User: The target is a response regulatory domain-containing protein from Pentapetalae: MASAADQQQKFHVLAVDDSLIDRKLIERLVKAACSGDGVTVTVVDSGTKALRVVEEAEVNLIITDYSMPGMTGYDLLREIKGCSAFKHIPVVVVSSEDVPSRIRSCLSEGAEEFCLKPVRLADVKPHLLNAACKGRPATGLTPAVCGTV
The starting binder is a nanobody: DVQLVESGGGLVHPGGSLRLSCAASGRTDDIVLMGWFRQAPGKDREFVAAIFRILGDTYYADSVQGRFTISRDNDKNSVYLQMNSLKPEDTAVYYCAARDRPSSSLEAEDFNYWGRGTQVTVSS

Folding the sequences together gives this model.
């Protein structure tokens, strides 16, 4: 049985960071930015686990740390953007370091944004509102209106 | 769209080996999962093996675990099924299948592209 109400899915955010503290912060910020009932947050501690989630569940936004052991946030970004099935997913890269070459590389590979840690609500909220409006015509609202205070 | 073409089927003695190939063409960059199903006469189509595109995680039906190996070549958009220690029970038409949506399900209903099948016959 399928109906319009049954097809309505929560917006799914995938947060990727090998730091427990940062994972918890991002999860808290995402839930604070969305009234809680409209968003699901999956947190993982590696790029490999993130790819597994992406292959096994629909993901609407990825927020990934840059510096992670093994598969970096840049490597994850390239995997996502190099696959036609997933390249539509916005990827926000976060980092403790302001390295211009890394910022340029991430943006040229299709990152939605590159943010410096500590991550703030203002860094997260616009991506949630814009992505929540993607593919669903807002009732008179545009992404800029949805994401602006 | 995606087209799947199987090859490598044939007749083999019990205990023998056979390697199936499936070549994908068209919008292959959309594929998340490729795999094999089989259908013996008078039976329902059953899952055999699958491989995810990015991580290469593999899954096998219990009946073939340890005897069959699925692998992929992304440059050729191809998936292979190495079938060792073949038994008469493995006799079936083998179908290549693919899916362009993320899901943890391995049910046939969740695969949206299918090949025409290749016959594998295991007999003396």
């Amino acid at each position: 049985m399928a109906s319009a109400a049954d097809q309505q899915q929560k917006f799914h955010v995938l947060a990727v960071d090998d730091s427990l503290i940062d994972r918890k912060l991002i999860e808290r910020l995402v839930k604070a930015a969305c009234s809680g009932d409209g968003v699901t947050v999956t947190v993982v501690d590696s790029g490999t686990k993130a790819l597994r989630v992406v292959e096994e569940a629909e993901v609407n936004l990825i927020i990934t740390d840059y510096s992670m052991p093994g598969m970096t946030g840049y490597d994850l970004l390239r995997e996502i953007k190099g696959c036609s099935a997933f390249k539509h997913i916005p990827v926000v890269v976060v980092s403790s370091e302001d390295v211009p070459s890394r910022i340029r590389s991430c943006l040229s590979e299709g990152a939605e944004e590159f943010c410096l840690k500590p991550v703030r609500l203002a860094d997260v909220k616009p991506h949630l509102l814009n992505a929540a409006c993607k593919g669903r015509p807002a009732t008179g609202l545009t992404p800029a209106v949805c994401g602006t205070v | 769209d995606v087209q799947l073409v199987e090859s490598g089927g044939g007749l083999v003695h019990p205990g023998g080996s056979l390697r199936l190939s499936c070549a994908a063409s068209g919008r292959t960059d959309d594929i998340v999962l490729m795999g094999w199903f089989r259908q013996a006469p008078g039976k329902d189509r059953e899952f055999v093996a699958a491989i995810f595109r990015i991580l290469g995680d593999t899954y096998y039906a219990d009946s073939v675990q340890g005897r069959f190996t699925i692998s992929r070549d992304n440059d050729k958009n191809s998936v292979y099924l190495q079938m060792n220690s073949l038994k008469p029970e493995d006799t079936a038409v083998y179908y290549c299948a693919a899916r362009d949506r993320p899901s943890s399900s391995l049910e046939a209903e969740d695969f949206n592209y299918w090949g025409r099948g290749t016959q594998v016959t295991v007999s003396s």
Where do they meet?

Advisor: The site comprises the target's helical Thr48, Leu51, Arg52, Val54, Glu55, Glu56, Glu79 and Gly82, and its loop residues Ala57, Glu58, Cys83, Ser84, Ala85 and Phe86. All three binder CDRs reach it. Numbering is sequential along each chain, not an antibody scheme. Every structure and binding verdict here is computed, not measured. Each design is compared with the template, the best so far, which is initially the starting nanobody.

User: In CDR2, the binder's Leu55 rests against the target's Thr48, Leu51 and Arg52. Could L55P weaken the interaction?

Advisor: Yes, the prediction is weaker binding, with no reliable pose. Proline probably loses leucine's reach along the helix, and its ring may strain the loop.

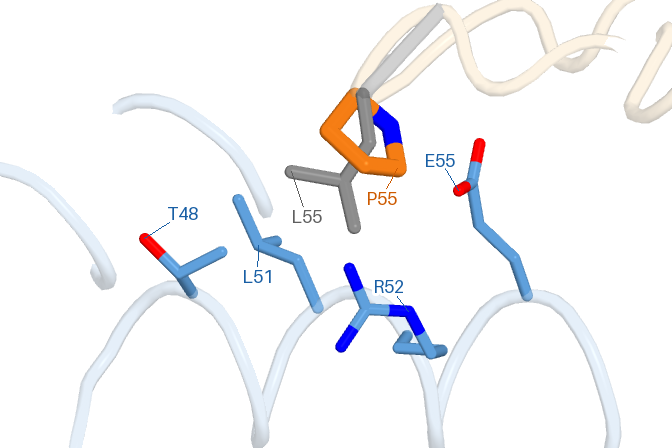
L55P laid onto the template's pose near the target's Thr48, Leu51, Arg52 and Glu55, with the old side chain gray, the new one orange and target residues blue. Only one of the repeated predictions is pictured each time, with dashes for its possible hydrogen bonds; the description keeps to bonds found in a majority of the models.

User: The binder's Ile54 touches the target's Leu51, Glu55, Cys83 and Phe86, with a backbone hydrogen bond to Glu55. Is I54Y beneficial, detrimental or neutral?

Advisor: Detrimental in the prediction, and the binder's placement becomes uncertain. Tyrosine may be too bulky and polar for this largely hydrophobic patch.

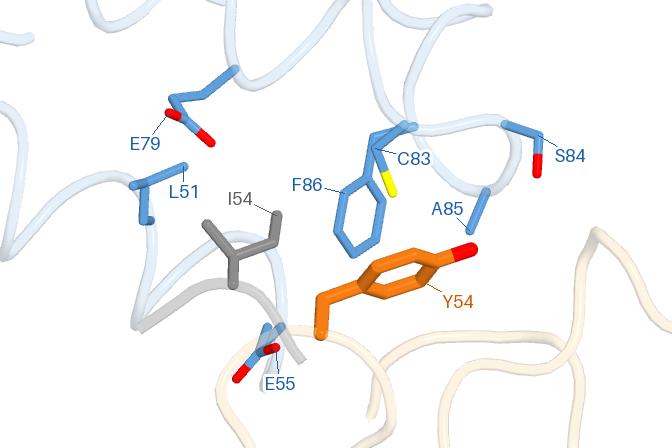
I54Y near the target's Leu51, Glu55, Cys83 and Phe86.

User: The binder's Phe52 lies against the target's Glu55 and Glu56. Should F52N go into affinity maturation?

Advisor: No; it is predicted to undermine binding, and no dependable pose emerges. Asparagine is probably too short to cover the glutamates as the ring does.

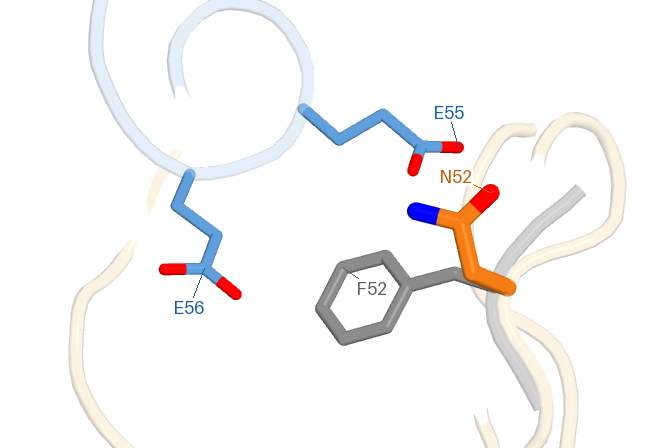
F52N laid onto the template's pose beside the target's Glu55 and Glu56.

User: Could F52S, replacing that same ring over the two glutamates, weaken the interaction?

Advisor: Yes, modelled binding falls, again without a trustworthy pose. Serine is smaller still, which fits a need for reach here.

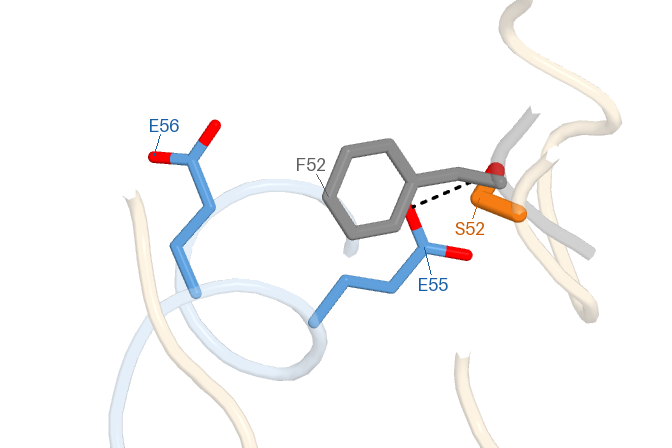
F52S beside the target's Glu55 and Glu56.

User: In CDR3, the binder's Pro102 sits against the target's Glu55, Glu56, Ala57 and Glu58. Which label fits P102I?

Advisor: Detrimental, by the prediction, and the complex is poorly defined. Proline's compact ring may hold the loop in a shape that lets neighboring Ser103 bond to the target's backbone.

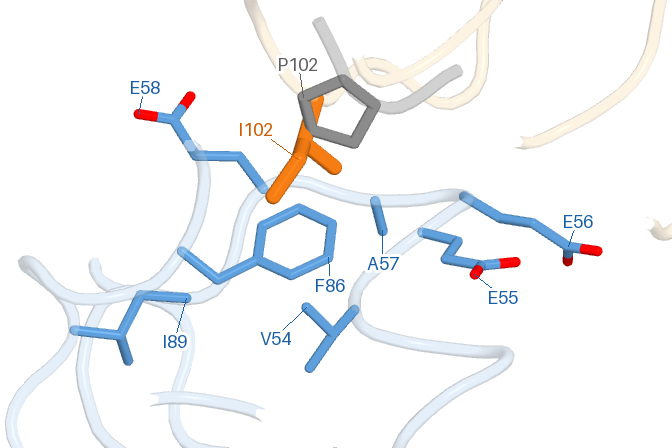
P102I near the target's Glu55, Glu56, Ala57 and Glu58.

User: In CDR1, the binder's Asp30 hydrogen-bonds to the target's Ser84. Does D30W belong in affinity maturation?

Advisor: Yes; predicted binding improves greatly, and this becomes the template. Trp30 lies against the target's Ser84 and Ala85, while the binder's Asp29 now touches and hydrogen-bonds to Ser84. The broad ring probably buries more of this loop, with its neighbor making up for the lost bond.

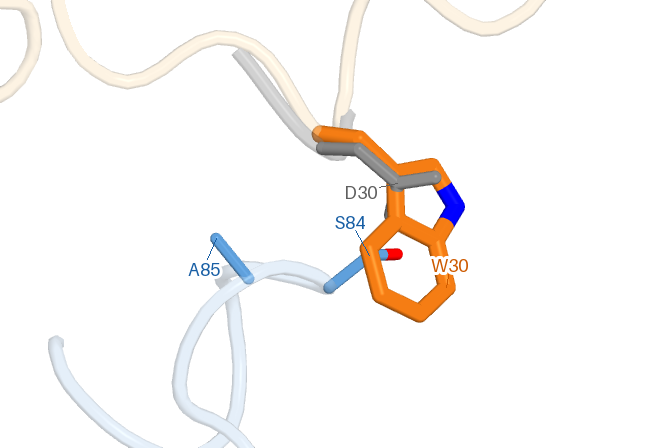
D30W beside the target's Ser84 and Ala85.

User: The binder's Val32 touches the target's Glu55 and Phe86, and its Arg53 touches Cys83 and makes a backbone hydrogen bond to Glu55. Could V32I+R53S weaken the interaction?

Advisor: Yes, predicted binding drops sharply. Ile32 keeps valine's contacts and adds the target's Ala85, but Ser53 only grazes Glu55. The binder's Ser103 loses its backbone bond to Glu55, although its Asp57 escapes a like-charge encounter with Glu56. The loops may shift off Glu55, but neither swap can be blamed alone.

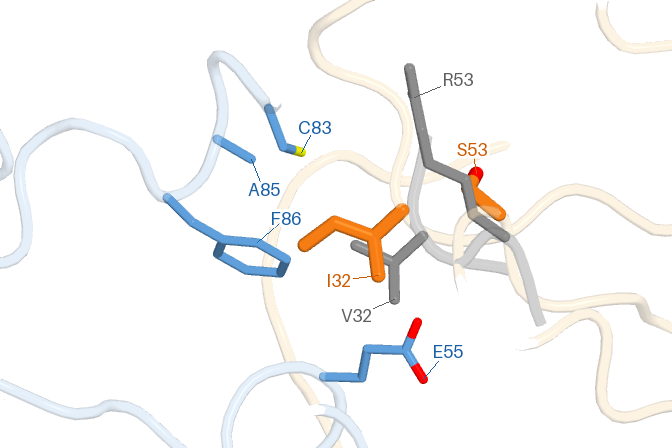
V32I+R53S near the target's Glu55, Cys83, Ala85 and Phe86.

User: In this template, the binder's Pro102 touches the target's Phe86 as well as Glu55 through Glu58. How would you label P102L?

Advisor: Strongly detrimental in the prediction, with no convincing pose. Like isoleucine, leucine is hydrophobic but lacks the ring, suggesting that shape matters more than greasiness here.

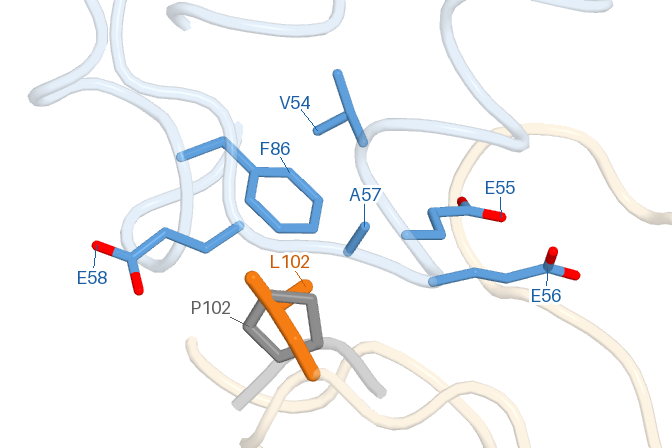
P102L near the target's Glu55, Glu56, Ala57, Glu58 and Phe86.

User: The binder's Leu106, in CDR3, has no lasting contact with the target. Should L106F go into affinity maturation?

Advisor: Yes; it is expected to boost binding, and it joins the template. Phe106 makes no lasting contact either, so the contacts do not explain the gain. It might support CDR3 from within the nanobody.

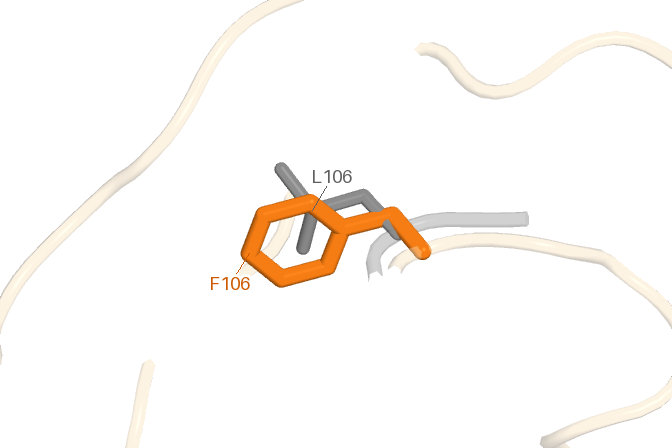
L106F, with no target residue close enough to be drawn.

User: The binder's Leu55 now touches the target's Leu51 and Arg52 and makes a backbone hydrogen bond to Glu55. Its Ser103 bonds to Glu55 backbone to backbone. Could L55P+S103M weaken the interaction?

Advisor: Yes, by a large predicted margin, and the pose is unreliable. Proline has no backbone NH to donate and is already unfavorable alone, so methionine's own effect is unknown.

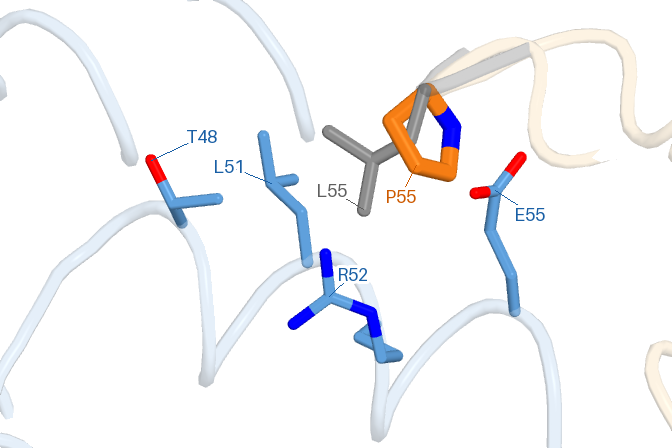
L55P laid onto the template's pose near the target's Thr48, Leu51, Arg52 and Glu55.

User: The binder's Tyr59, in CDR2, hydrogen-bonds to the target's Glu56, and its Pro102 lies along Glu55 through Glu58. Is Y59F+P102R beneficial, detrimental or neutral?

Advisor: Highly detrimental, as computed, with no settled placement. Phenylalanine lacks tyrosine's hydrogen-bonding hydroxyl, and arginine gives up the proline ring. Either could contribute, though the other Pro102 swaps make the ring a likely factor.

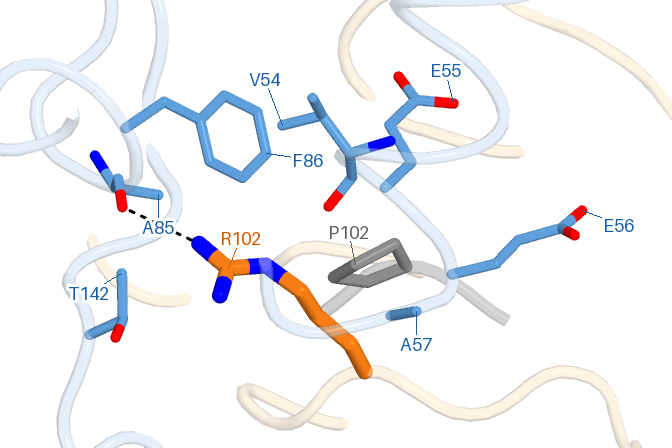
P102R near the target's Glu55, Glu56, Ala57 and Phe86.

User: The binder's Arg53 still touches the target's Cys83 and bonds through backbone to Glu55. Is R53V worth including in affinity maturation?

Advisor: Optional; predicted binding is about the same, and the template stays. Val53 only brushes Glu55, but the binder's Leu55 now leans on that glutamate, perhaps compensating. Arginine seems dispensable, which casts some suspicion on V32I in the earlier pair, though serine need not behave like valine.

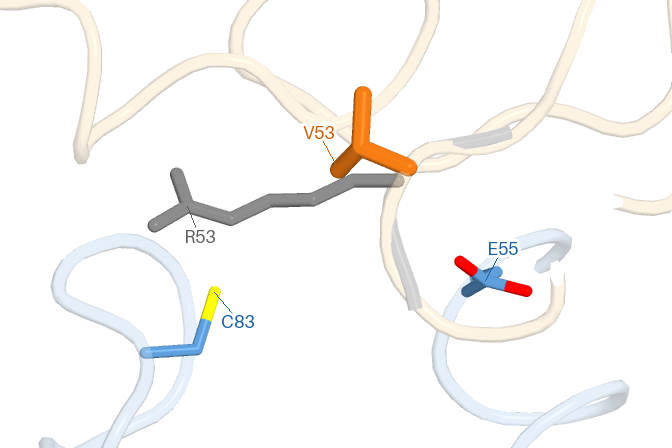
R53V near the target's Glu55 and Cys83.

User: Could F52R, replacing the binder's ring against the target's Glu55 and Glu56, weaken the interaction?

Advisor: Unlikely; modelled binding stays similar, so the template keeps Phe52. The binder's Arg52 covers both glutamates and hydrogen-bonds to the backbone of Glu55, while its Asp29 loses a backbone bond to the target's Ser84. Alongside asparagine and serine, this suggests that reach matters more than aromaticity.

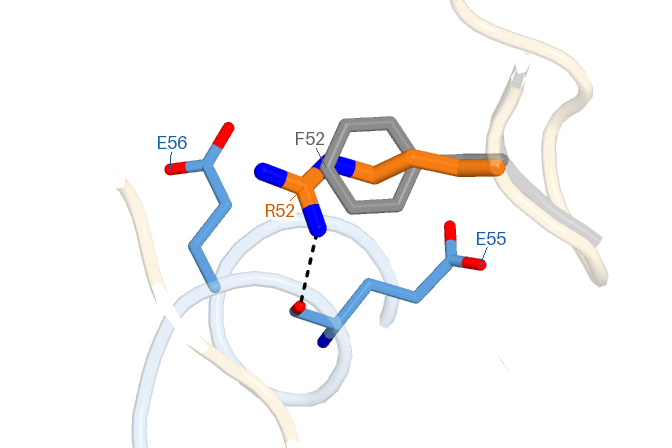
F52R beside the target's Glu55 and Glu56.

User: The binder's Val32 meets the target's Glu55 and Phe86, and its Pro102 meets Glu55 through Glu58. Which label suits V32L+P102K?

Advisor: Detrimental, with a large predicted loss and no credible pose. Lysine might seem to suit the glutamates, but losing proline probably outweighs any attraction. Leucine's share cannot be separated.

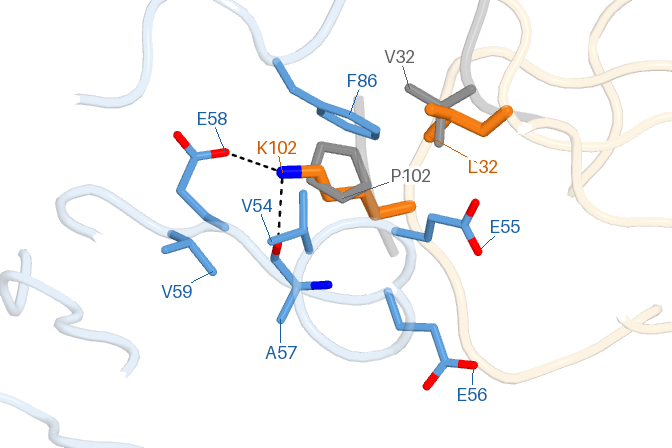
V32L+P102K near the target's Glu55, Glu56, Glu58 and Phe86.

User: The binder's Ile54 now touches the target's Leu51, Glu55 and Phe86, with a backbone bond to Glu55. Its Arg101, in CDR3, forms a salt bridge with Glu58. Should I54L+R101H go into affinity maturation?

Advisor: Yes; the pair is predicted to improve binding and becomes the template. Leu54 keeps the backbone bond and touches Glu55 and Phe86, while His101 has no persistent contact. The binder's Leu55 loses its backbone bond to Glu55 and its Pro102 leaves Glu58, but its Asp57 no longer crowds the like-charged Glu56. That relief may help, although the contacts do not clearly explain the gain and neither swap earns sole credit.

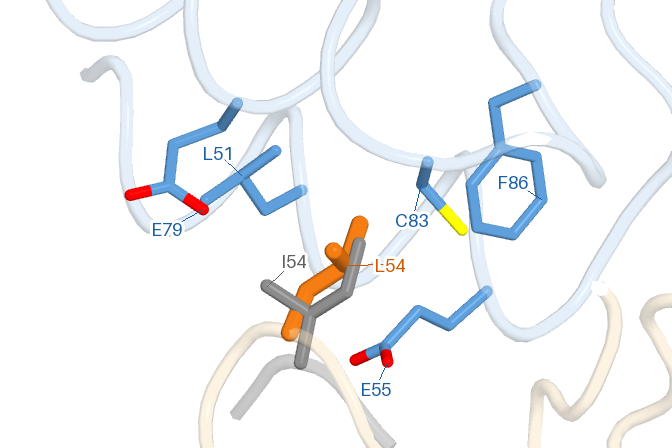
I54L near the target's Leu51, Glu55, Cys83 and Phe86.

User: The binder's Asp29 touches the target's Ser84 and bonds to it backbone to backbone, while its Val32 rests on Glu55 and Phe86. Could D29N+V32R weaken the interaction?

Advisor: Yes, expected binding falls steeply, and the pose is uncertain. Asparagine could in principle keep a backbone bond, so a long, charged arginine beside Phe86 is the likelier cause, though neither swap appears alone.

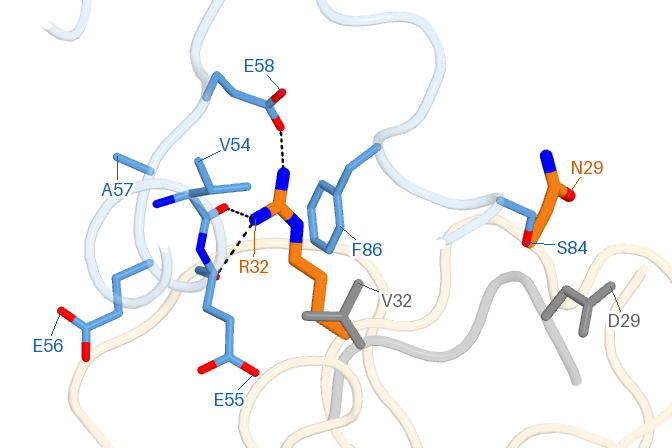
D29N+V32R near the target's Glu55, Ser84 and Phe86.

User: Which design is best overall?

Advisor: The one carrying D30W+I54L+R101H+L106F, whose interface is confidently modelled and whose predicted binding is far better than the start's: DVQLVESGGGLVHPGGSLRLSCAASGRTDWIVLMGWFRQAPGKDREFVAAIFRLLGDTYYADSVQGRFTISRDNDKNSVYLQMNSLKPEDTAVYYCAARDHPSSSFEAEDFNYWGRGTQVTVSS

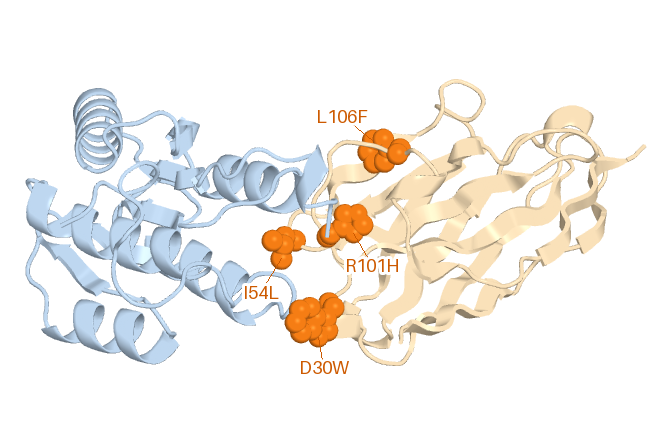
The final complex, with the target pale blue, the binder pale orange and the side chains that differ from the start as orange spheres.

User: What does this target want from a binder?

Advisor: The predictions favor a binder that surrounds the target's Glu55. The binder's Arg53, Leu54 and Ser103 make backbone hydrogen bonds to it, and Val32, Phe52 and Pro102 press against it. Alongside, the binder's Ser104 bonds to the backbone of Glu56, and its Asp57 forms a salt bridge with the target's Arg52.

In CDR1, they favor a broad aromatic at 30 over the target's Ser84 and Ala85, with Asp29 bonding next door. In CDR2, they favor a large side chain at 52, phenylalanine or arginine, a branched aliphatic at 54, and leucine along the helix at 55, while 53 tolerates valine. In CDR3, they favor proline at 102 and phenylalanine at 106, and the salt bridge from 101 appears dispensable.

They argue against short polar residues at 52, tyrosine at 54, proline at 55 and replacing Pro102, even with a positive charge facing the glutamates. Valine is the safer choice at 32, although every larger residue there comes paired with another swap.